User: The target is a PAS domain-containing protein from Pseudomonadota.

Target sequence: MAFYNRKKLELQEALARLEAAESRVRELESDFQAVEQAVAVLVMTQDGIIERANNRFRDLLGYEPENLVGQHHRIFCNSDYARSEEYIRFWRELVTGNVKQGSFPAVHADGHDVLLDARYSPVKGEQGISRRVIAIISATSPEVEKSR

Starting minibinder sequence: SAFKEVMDELKDFRDEVKEYARTEEDFRDLFKDLAENKIPGLLSGLTLDERIDVQDAVIDILSNFLRKKGISLSGDEEYHRAFAQFMEDLFGDD

The predicted pose of the binder on its target:
């Protein structure tokens, strides 16, 4: 009797801990979703591979979310910039944990140029190496209009 | 030439990833072997454009693997250290 009752109690306690953990996960996901609704968000690995983009980001650049995941951040850049020393340095600095903030040229999915007012924030793992990069875009503007 | 040798190693790496990499650990181990053992002695002979081509090829292989497998490497500290070192080997000035 005592053996069976203790095992039943231990199972009940384990199930309760599982339910509590699941509830905490749902709460955190809900909180993050609320924050995401206010800004355009792009989440990438440290090497620039896109893991996620929210609806605001997708709408800004005209991409479907399914077409972004697994692609590299360079798809948002013209090829000359993507091969420049500036772009190489940009990613090297993010990889080593440095925030990058400013106006960044980008290319919309239909091919037109935009400027993104953005902050790229590395999420650090152990020993200071970034494990992920989160970009928050606060504004866009068109490129300066070319004269005819 | 050194560039041809690097690109041959990248072709072998691409084939190994396609054939044998099923998990994040598999990709990490193959990438570390490439970056630490197979190409470091070859990089000093490359032009900047050639180094960019090497980076682009690695990124293409990584992107294709992650999309095909639906895997994330964002939690793999060993991979991140190896990638950071690869970037320094490829483009570091000092």
């Amino acid at each position: 009797m005592a053996f069976y009752n203790r095992k039943k109690l231990e199972l009940q306690e384990a199930l309760a801990r599982l339910e509590a953990a699941e509830s905490r996960v749902r709460e955190l996901e809900s909180d993050f979703q609320a924050v995401e609704q206010a800004v355009a968000v792009l989440v990438m690995t440290q090497d620039g591979i896109i893991e996620r983009a929210n609806n605001r980001f997708r709408d800004l650049l005209g991409y479907e979310p399914e077409n972004l995941v697994g692609q590299h951040h360079r798809i948002f850049c013209n090829s000359d910039y993507a091969r420049s020393e500036e772009y190489i340095r940009f990613w090297r600095e993010l990889v080593t944990g440095n925030v990058k903030q400013g106006s960044f040229p980008a290319v919309h999915a239909d091919g037109h140029d935009v400027l993104l007012d953005a902050r790229y924030s590395p999420v650090k793992g152990e020993q200071g190496i970034s494990r992920r990069v989160i970009a928050i875009i606060s504004a866009t503007s068109p490129e300066v209009e070319k004269s005819r | 030439s050194a560039f041809k040798e690097v690109m041959d190693e990248l072709k072998d790496f691409r084939d190994e990833v396609k054939e044998y990499a099923r998990t994040e650990e598999d990709f990490r181990d193959l990438f570390k072997d490439l970056a630490e053992n197979k190409i470091p002695g070859l990089l000093s002979g490359l032009t900047l454009d050639e180094r960019i081509d090497v980076q682009d090829a690695v990124i293409d292989i990584l992107s294709n693997f992650l999309r095909k497998k639906g895997i994330s490497l964002s939690g793999d500290e060993e991979y991140h250290r190896a990638f950071a070192q690869f970037m320094e080997d490829l483009f570091g000035d000092d």

Structures and outcomes alike are computed predictions, with no laboratory measurement behind them.

Binder H80, in helix 4, only grazes target Q46, S130 and R131. How would predicted binding shift if the binder took on H80→W?

Expert: It is predicted to weaken greatly, and the mutant cannot be placed reliably on the target. The bulky indole may simply not fit beside these target loops. The starting sequence remains the working design.

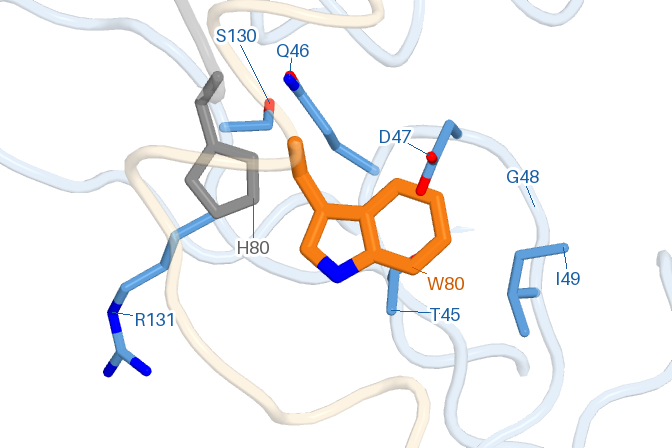
H80→W laid onto the earlier pose, with the old side chain gray, the new one orange, and target residues including Q46, S130 and R131 blue. Only one of the repeated predictions is pictured each time, with dashes for its possible hydrogen bonds; some don't hold up in repeat predictions, and the text doesn't count them.

User: Binder D49, in helix 3, forms a salt bridge with target R83. Is predicted binding diminished in the D49→R mutant?

Expert: Yes, modelled binding is diminished, so D49 stays. No dependable arrangement emerges, but reversing the charge probably turns attraction to target R83 into repulsion.

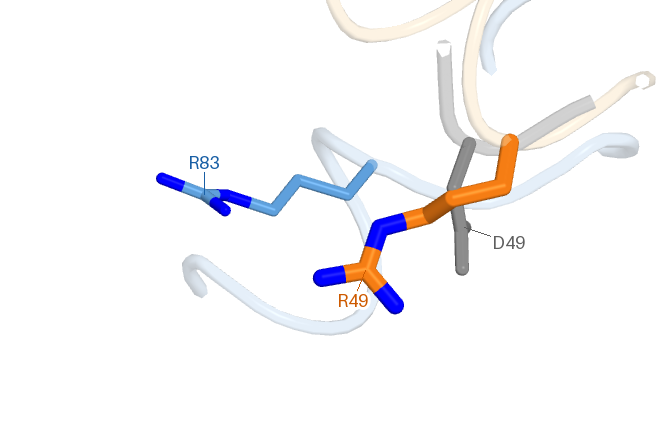
D49→R beside target R83.

User: Binder R67, in helix 3, rests against target G70. How does R67→K compare with the working design in predicted affinity?

Expert: It matches it closely in the predictions and is not adopted. Lysine lies against the same glycine, and binder E77 gains contact with target R131. Either long, positive side chain seems adequate.

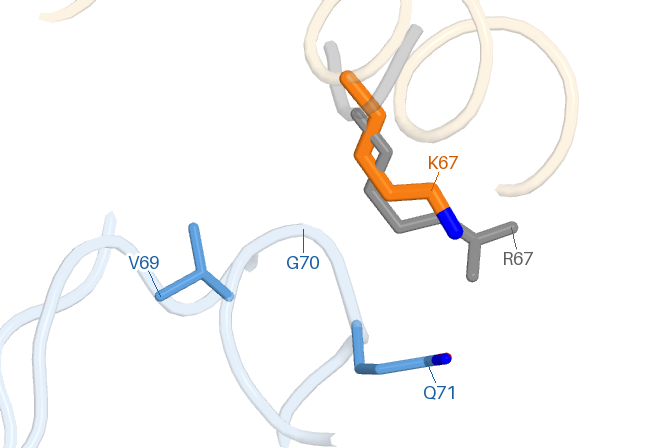
R67→K with target V69, G70 and Q71.

User: Returning to binder D49 and its salt bridge with target R83, is D49→L a weaker or stronger partner?

Expert: Much weaker, the prediction suggests, so it is dropped. Its position on the target is uncertain. Leucine cannot pair with arginine's charge, and together with D49→R this suggests that the carboxylate matters. Why leucine fares worse than arginine is unexplained.

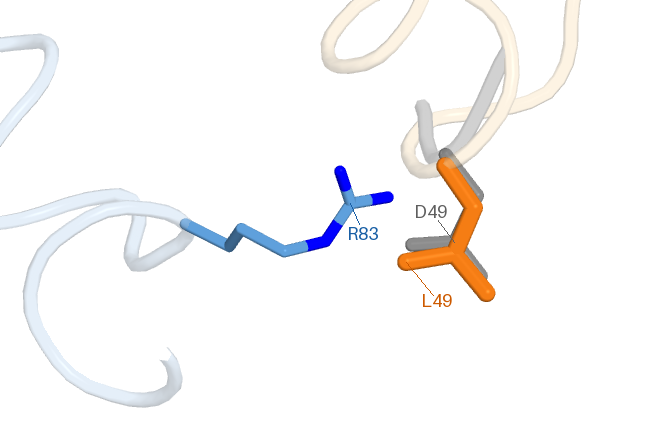
D49→L laid onto the earlier pose, beside target R83.

User: Binder F83, in helix 4, sits against target D47. Does F83→I make the binder stick better?

Expert: No, it makes predicted binding worse, and F83 stays. The complex is too uncertain to read contacts from, though a shorter, branched side chain may fail to cover the surface that the ring reaches.

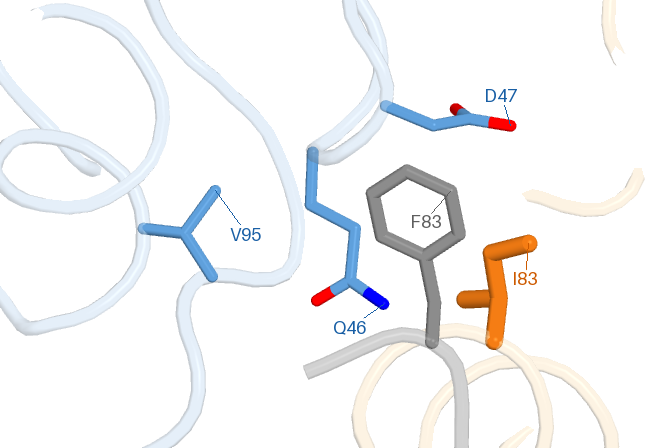
F83→I with target Q46, D47 and V95.

User: Binder E77, in helix 4, just brushes target G125 and E126. What's the likely effect of E77→D?

Expert: Likely no real change in computed binding, so E77 remains. Aspartate contacts target E126, but this brings like charges together, perhaps cancelling any benefit.

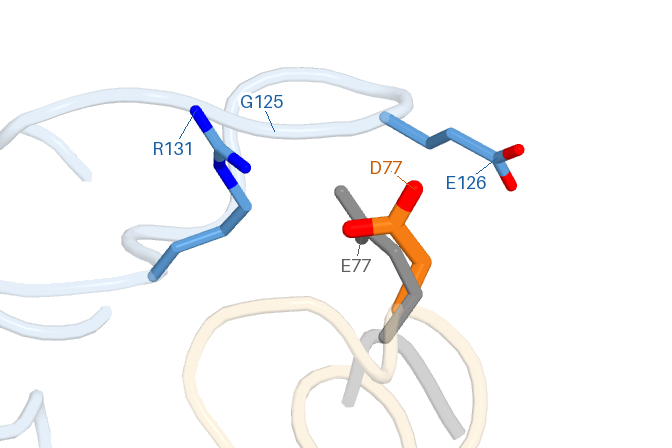
E77→D with target G125, E126 and R131.

User: Binder H80 has only marginal contact with target Q46, S130 and R131. How would binding shift with H80→S?

Expert: It is predicted to strengthen, and H80→S enters the working design. Serine hydrogen-bonds to target Q46. Elsewhere, binder S74 gains a hydrogen bond to target R132, while binder A84 and M87 meet target I129 and W91, respectively. A small side chain may let helix 4 settle closer, which also fits the tryptophan result.

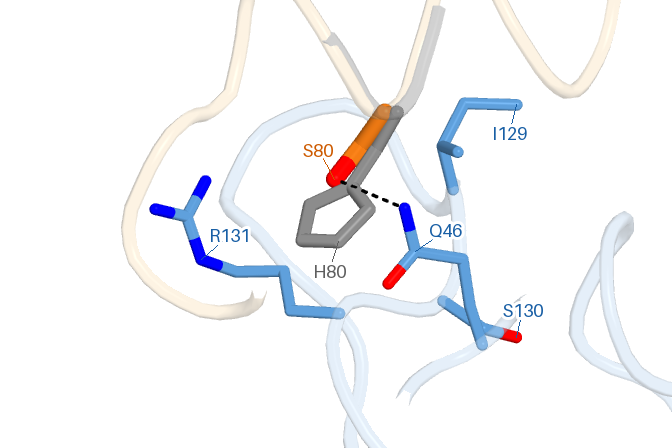
H80→S with target Q46, I129, S130 and R131.

User: In helix 3, binder I59 leans on target H72, and binder D60 forms a salt bridge with target R74. Is binding diminished in I59→V + D60→V?

Expert: Yes, predicted binding is sharply diminished, and neither mutation is kept. No trustworthy placement emerges. Losing the salt bridge is a plausible cause, but shortening binder I59 could also contribute, and the two effects cannot be separated.

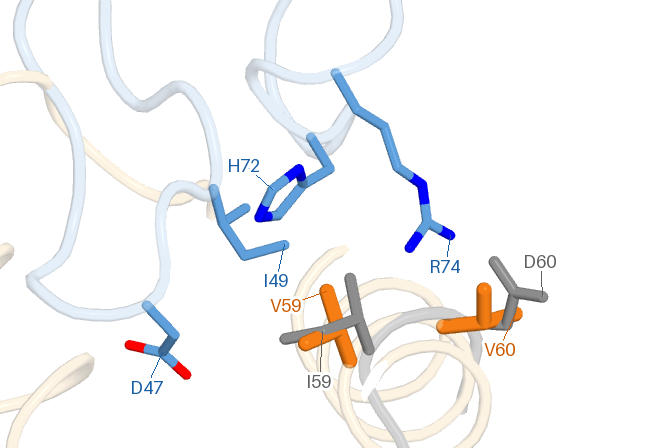
I59→V + D60→V laid onto the earlier pose, with target D47, I49, H72 and R74.

User: Binder S74, in a loop, hydrogen-bonds to target E51 and R132. How does S74→A compare with the working design?

Expert: Its predicted affinity is about the same, so the working design stands. Alanine only skims target E51, R131 and R132, and binder M87 loses contact with target W91. The serine's hydrogen bonds appear dispensable, perhaps because water can replace them.

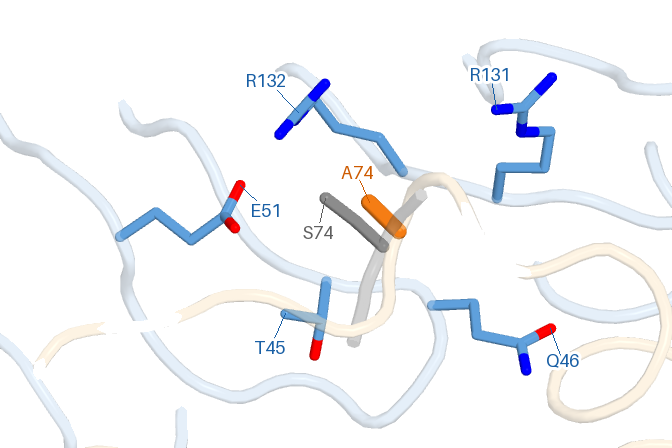
S74→A with target E51, R131 and R132.

User: Binder S74 still has those hydrogen bonds, and binder F83 touches target D47 and V95. Is S74→A + F83→Y a weaker or stronger partner?

Expert: Stronger, according to the prediction, and both mutations are carried forward. Alanine again makes only faint contact, while tyrosine keeps the ring against target D47 and V95. Since S74→A alone changes little, the gain probably comes from tyrosine, at least in this combination. Its hydroxyl may suit the partly polar surroundings, though the contacts do not explain the improvement.

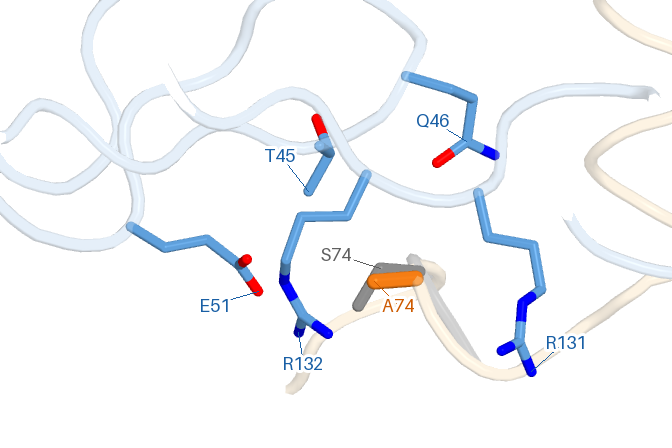
S74→A from the double mutant, with target E51, R131 and R132.

User: Binder M87, in helix 4, lies against target W91 and R92. Does M87→D make the binder stick better?

Expert: No, computed binding worsens, and M87 stays. Aspartate forms a salt bridge with target R92, but binder F91 loses its packing and backbone hydrogen bond with that arginine, and binder L62 loses contact with target D47. The new charge pair apparently cannot make up for the lost packing.

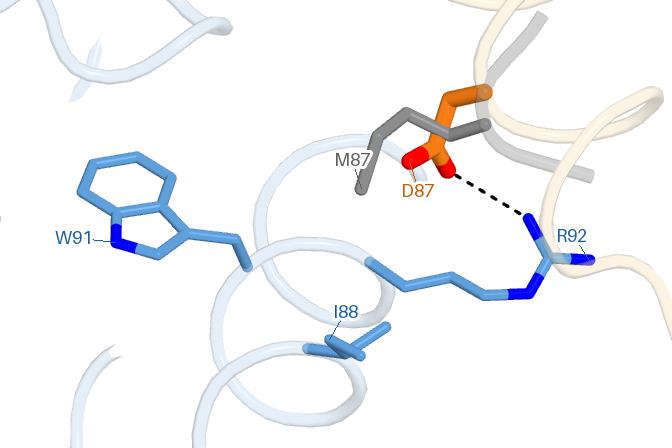
M87→D with target I88, W91 and R92.

User: Binder I59 contacts target H72, and binder loop residue S72 hydrogen-bonds to target E51. What's the likely effect of I59→L + S72→Y?

Expert: A loss in binding is expected, so the pair is discarded. Leucine still meets target H72, but tyrosine scarcely reaches target E51. Binder S80 gains packing against target Q46, while binder L62 and F91 lose theirs against target D47 and R92. The missing hydrogen bond or an altered fit could be responsible, and neither mutation can be singled out.

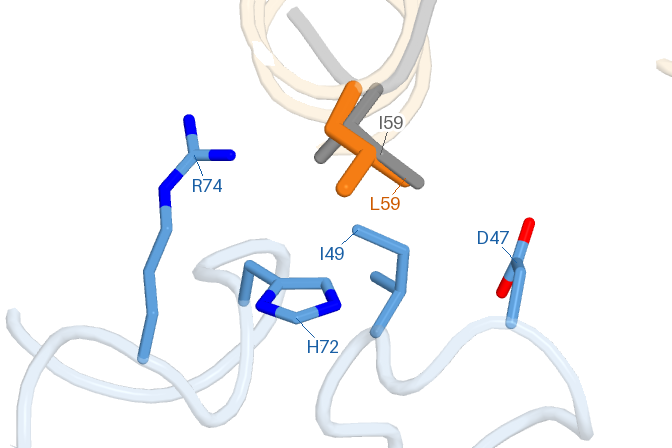
I59→L from the double mutant, with target D47, I49, H72 and R74.

User: Binder L66, in helix 3, rests on target I49. How would binding shift with L66→Y?

Expert: It is predicted to strengthen greatly, and L66→Y joins the working design. Tyrosine retains the contact with target I49 and also reaches target E51 and G70. A broad ring with a polar tip probably suits this patch, where a hydrophobic side chain borders polar groups.

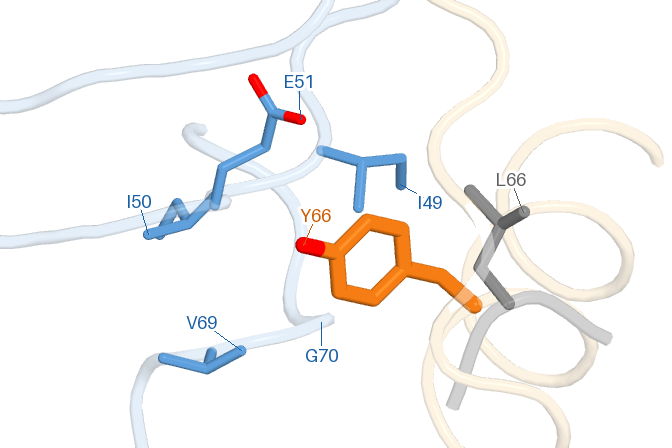
L66→Y with target I49, E51 and G70.

User: Binder R81, in helix 4, hardly touches target Q127 and I129. Is binding diminished in R81→S?

Expert: No, predicted binding is essentially unchanged, and R81 stays. Serine is just as marginal at the interface, suggesting that the arginine contributes little.

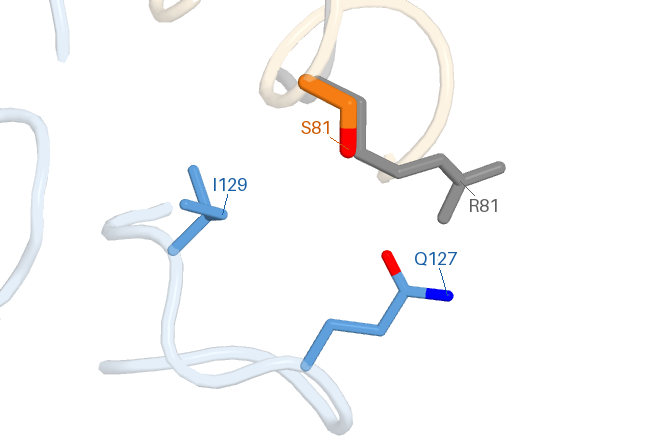
R81→S with target Q127 and I129.

User: Besides that peripheral R81, binder helix 4 carries F91, which contacts target I88 and R92 and makes a backbone hydrogen bond to the latter. How does R81→L + F91→M compare with the working design?

Expert: It closely matches it in modelled affinity and is not kept. Leucine settles against target Q127 and I129, and methionine against target E85, I88, R89 and R92. Binder I52 reaches target S84, binder L73 makes a backbone hydrogen bond to target Q46, and binder D93 pairs with target R89. However, binder D49 loses its salt bridge and backbone hydrogen bond to target R83, and binder E77 loses packing against target R131. The gains and losses may cancel.

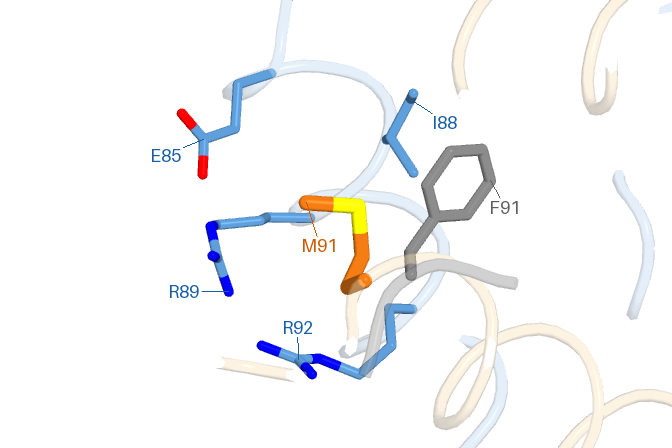
F91→M from the double mutant, with target E85, I88, R89 and R92.

User: Binder E77 now lies against target G125 and R131, forms a salt bridge with the latter, and hydrogen-bonds to the backbone of target E126. Is E77→S a weaker or stronger partner?

Expert: Apparently neither, in the predictions, so E77 remains. Serine simply rests against target E126. The glutamate's interactions may be worth little if this target loop is flexible and exposed to water.

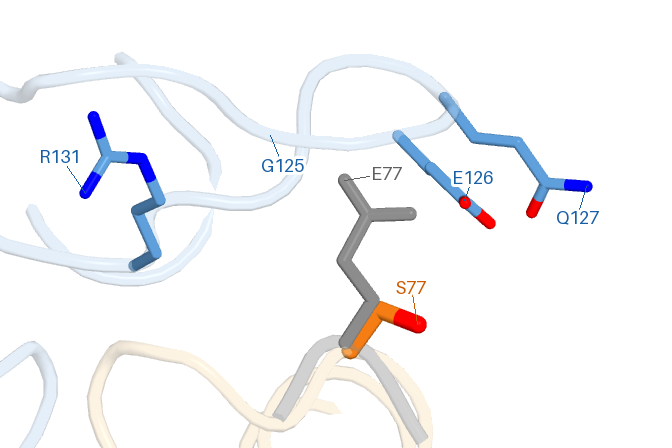
E77→S with target G125, E126, Q127 and R131.

User: With binder E77 making those same contacts, does E77→D make the current working design stick better?

Expert: No, predicted binding stays roughly where it is, and the mutation is left out. Aspartate again sits against the like-charged target E126, while binder R81 gains a salt bridge to that glutamate, possibly compensating.

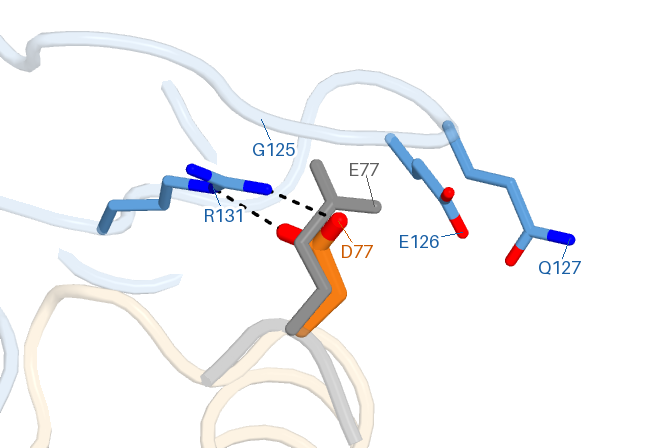
E77→D with target G125, E126, Q127 and R131.

User: Which design comes out best overall?

Expert: The one carrying L66→Y + S74→A + H80→S + F83→Y. It is predicted to bind far better than the starting design, with a confidently modelled interface.

Final sequence: SAFKEVMDELKDFRDEVKEYARTEEDFRDLFKDLAENKIPGLLSGLTLDERIDVQDAVIDILSNFYRKKGISLAGDEEYSRAYAQFMEDLFGDD

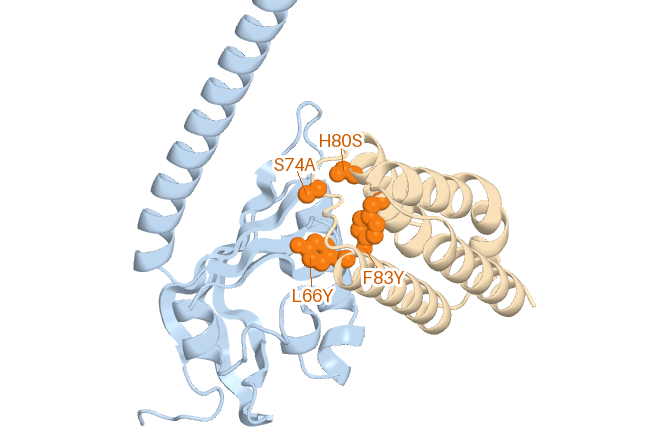
The whole final complex, with the target pale blue, the binder pale orange, and side chains that differ from the start as orange spheres.

User: What does this target want from a binder?

Expert: The predictions favor an acidic face on binder helix 3, with D49, D53, D56 and D60 meeting the target's R74 and R83. Further along, they favor tyrosine at binder 66, spanning target I49, E51 and G70. On helix 4, they favor a small residue such as serine at 80, an aromatic ring at 83, preferably tyrosine, and nonpolar side chains at 87 and 91 against the target helix bearing I88 and R92.

Binder positions 67, 74, 77 and 81 tolerate the substitutions tried. The predictions argue against removing the acid at binder 49, adding bulk at 80, replacing the ring at 83 with isoleucine, or trading methionine at 87 for aspartate. They also favor keeping binder I59, D60 and S72, although that evidence comes only from paired mutations.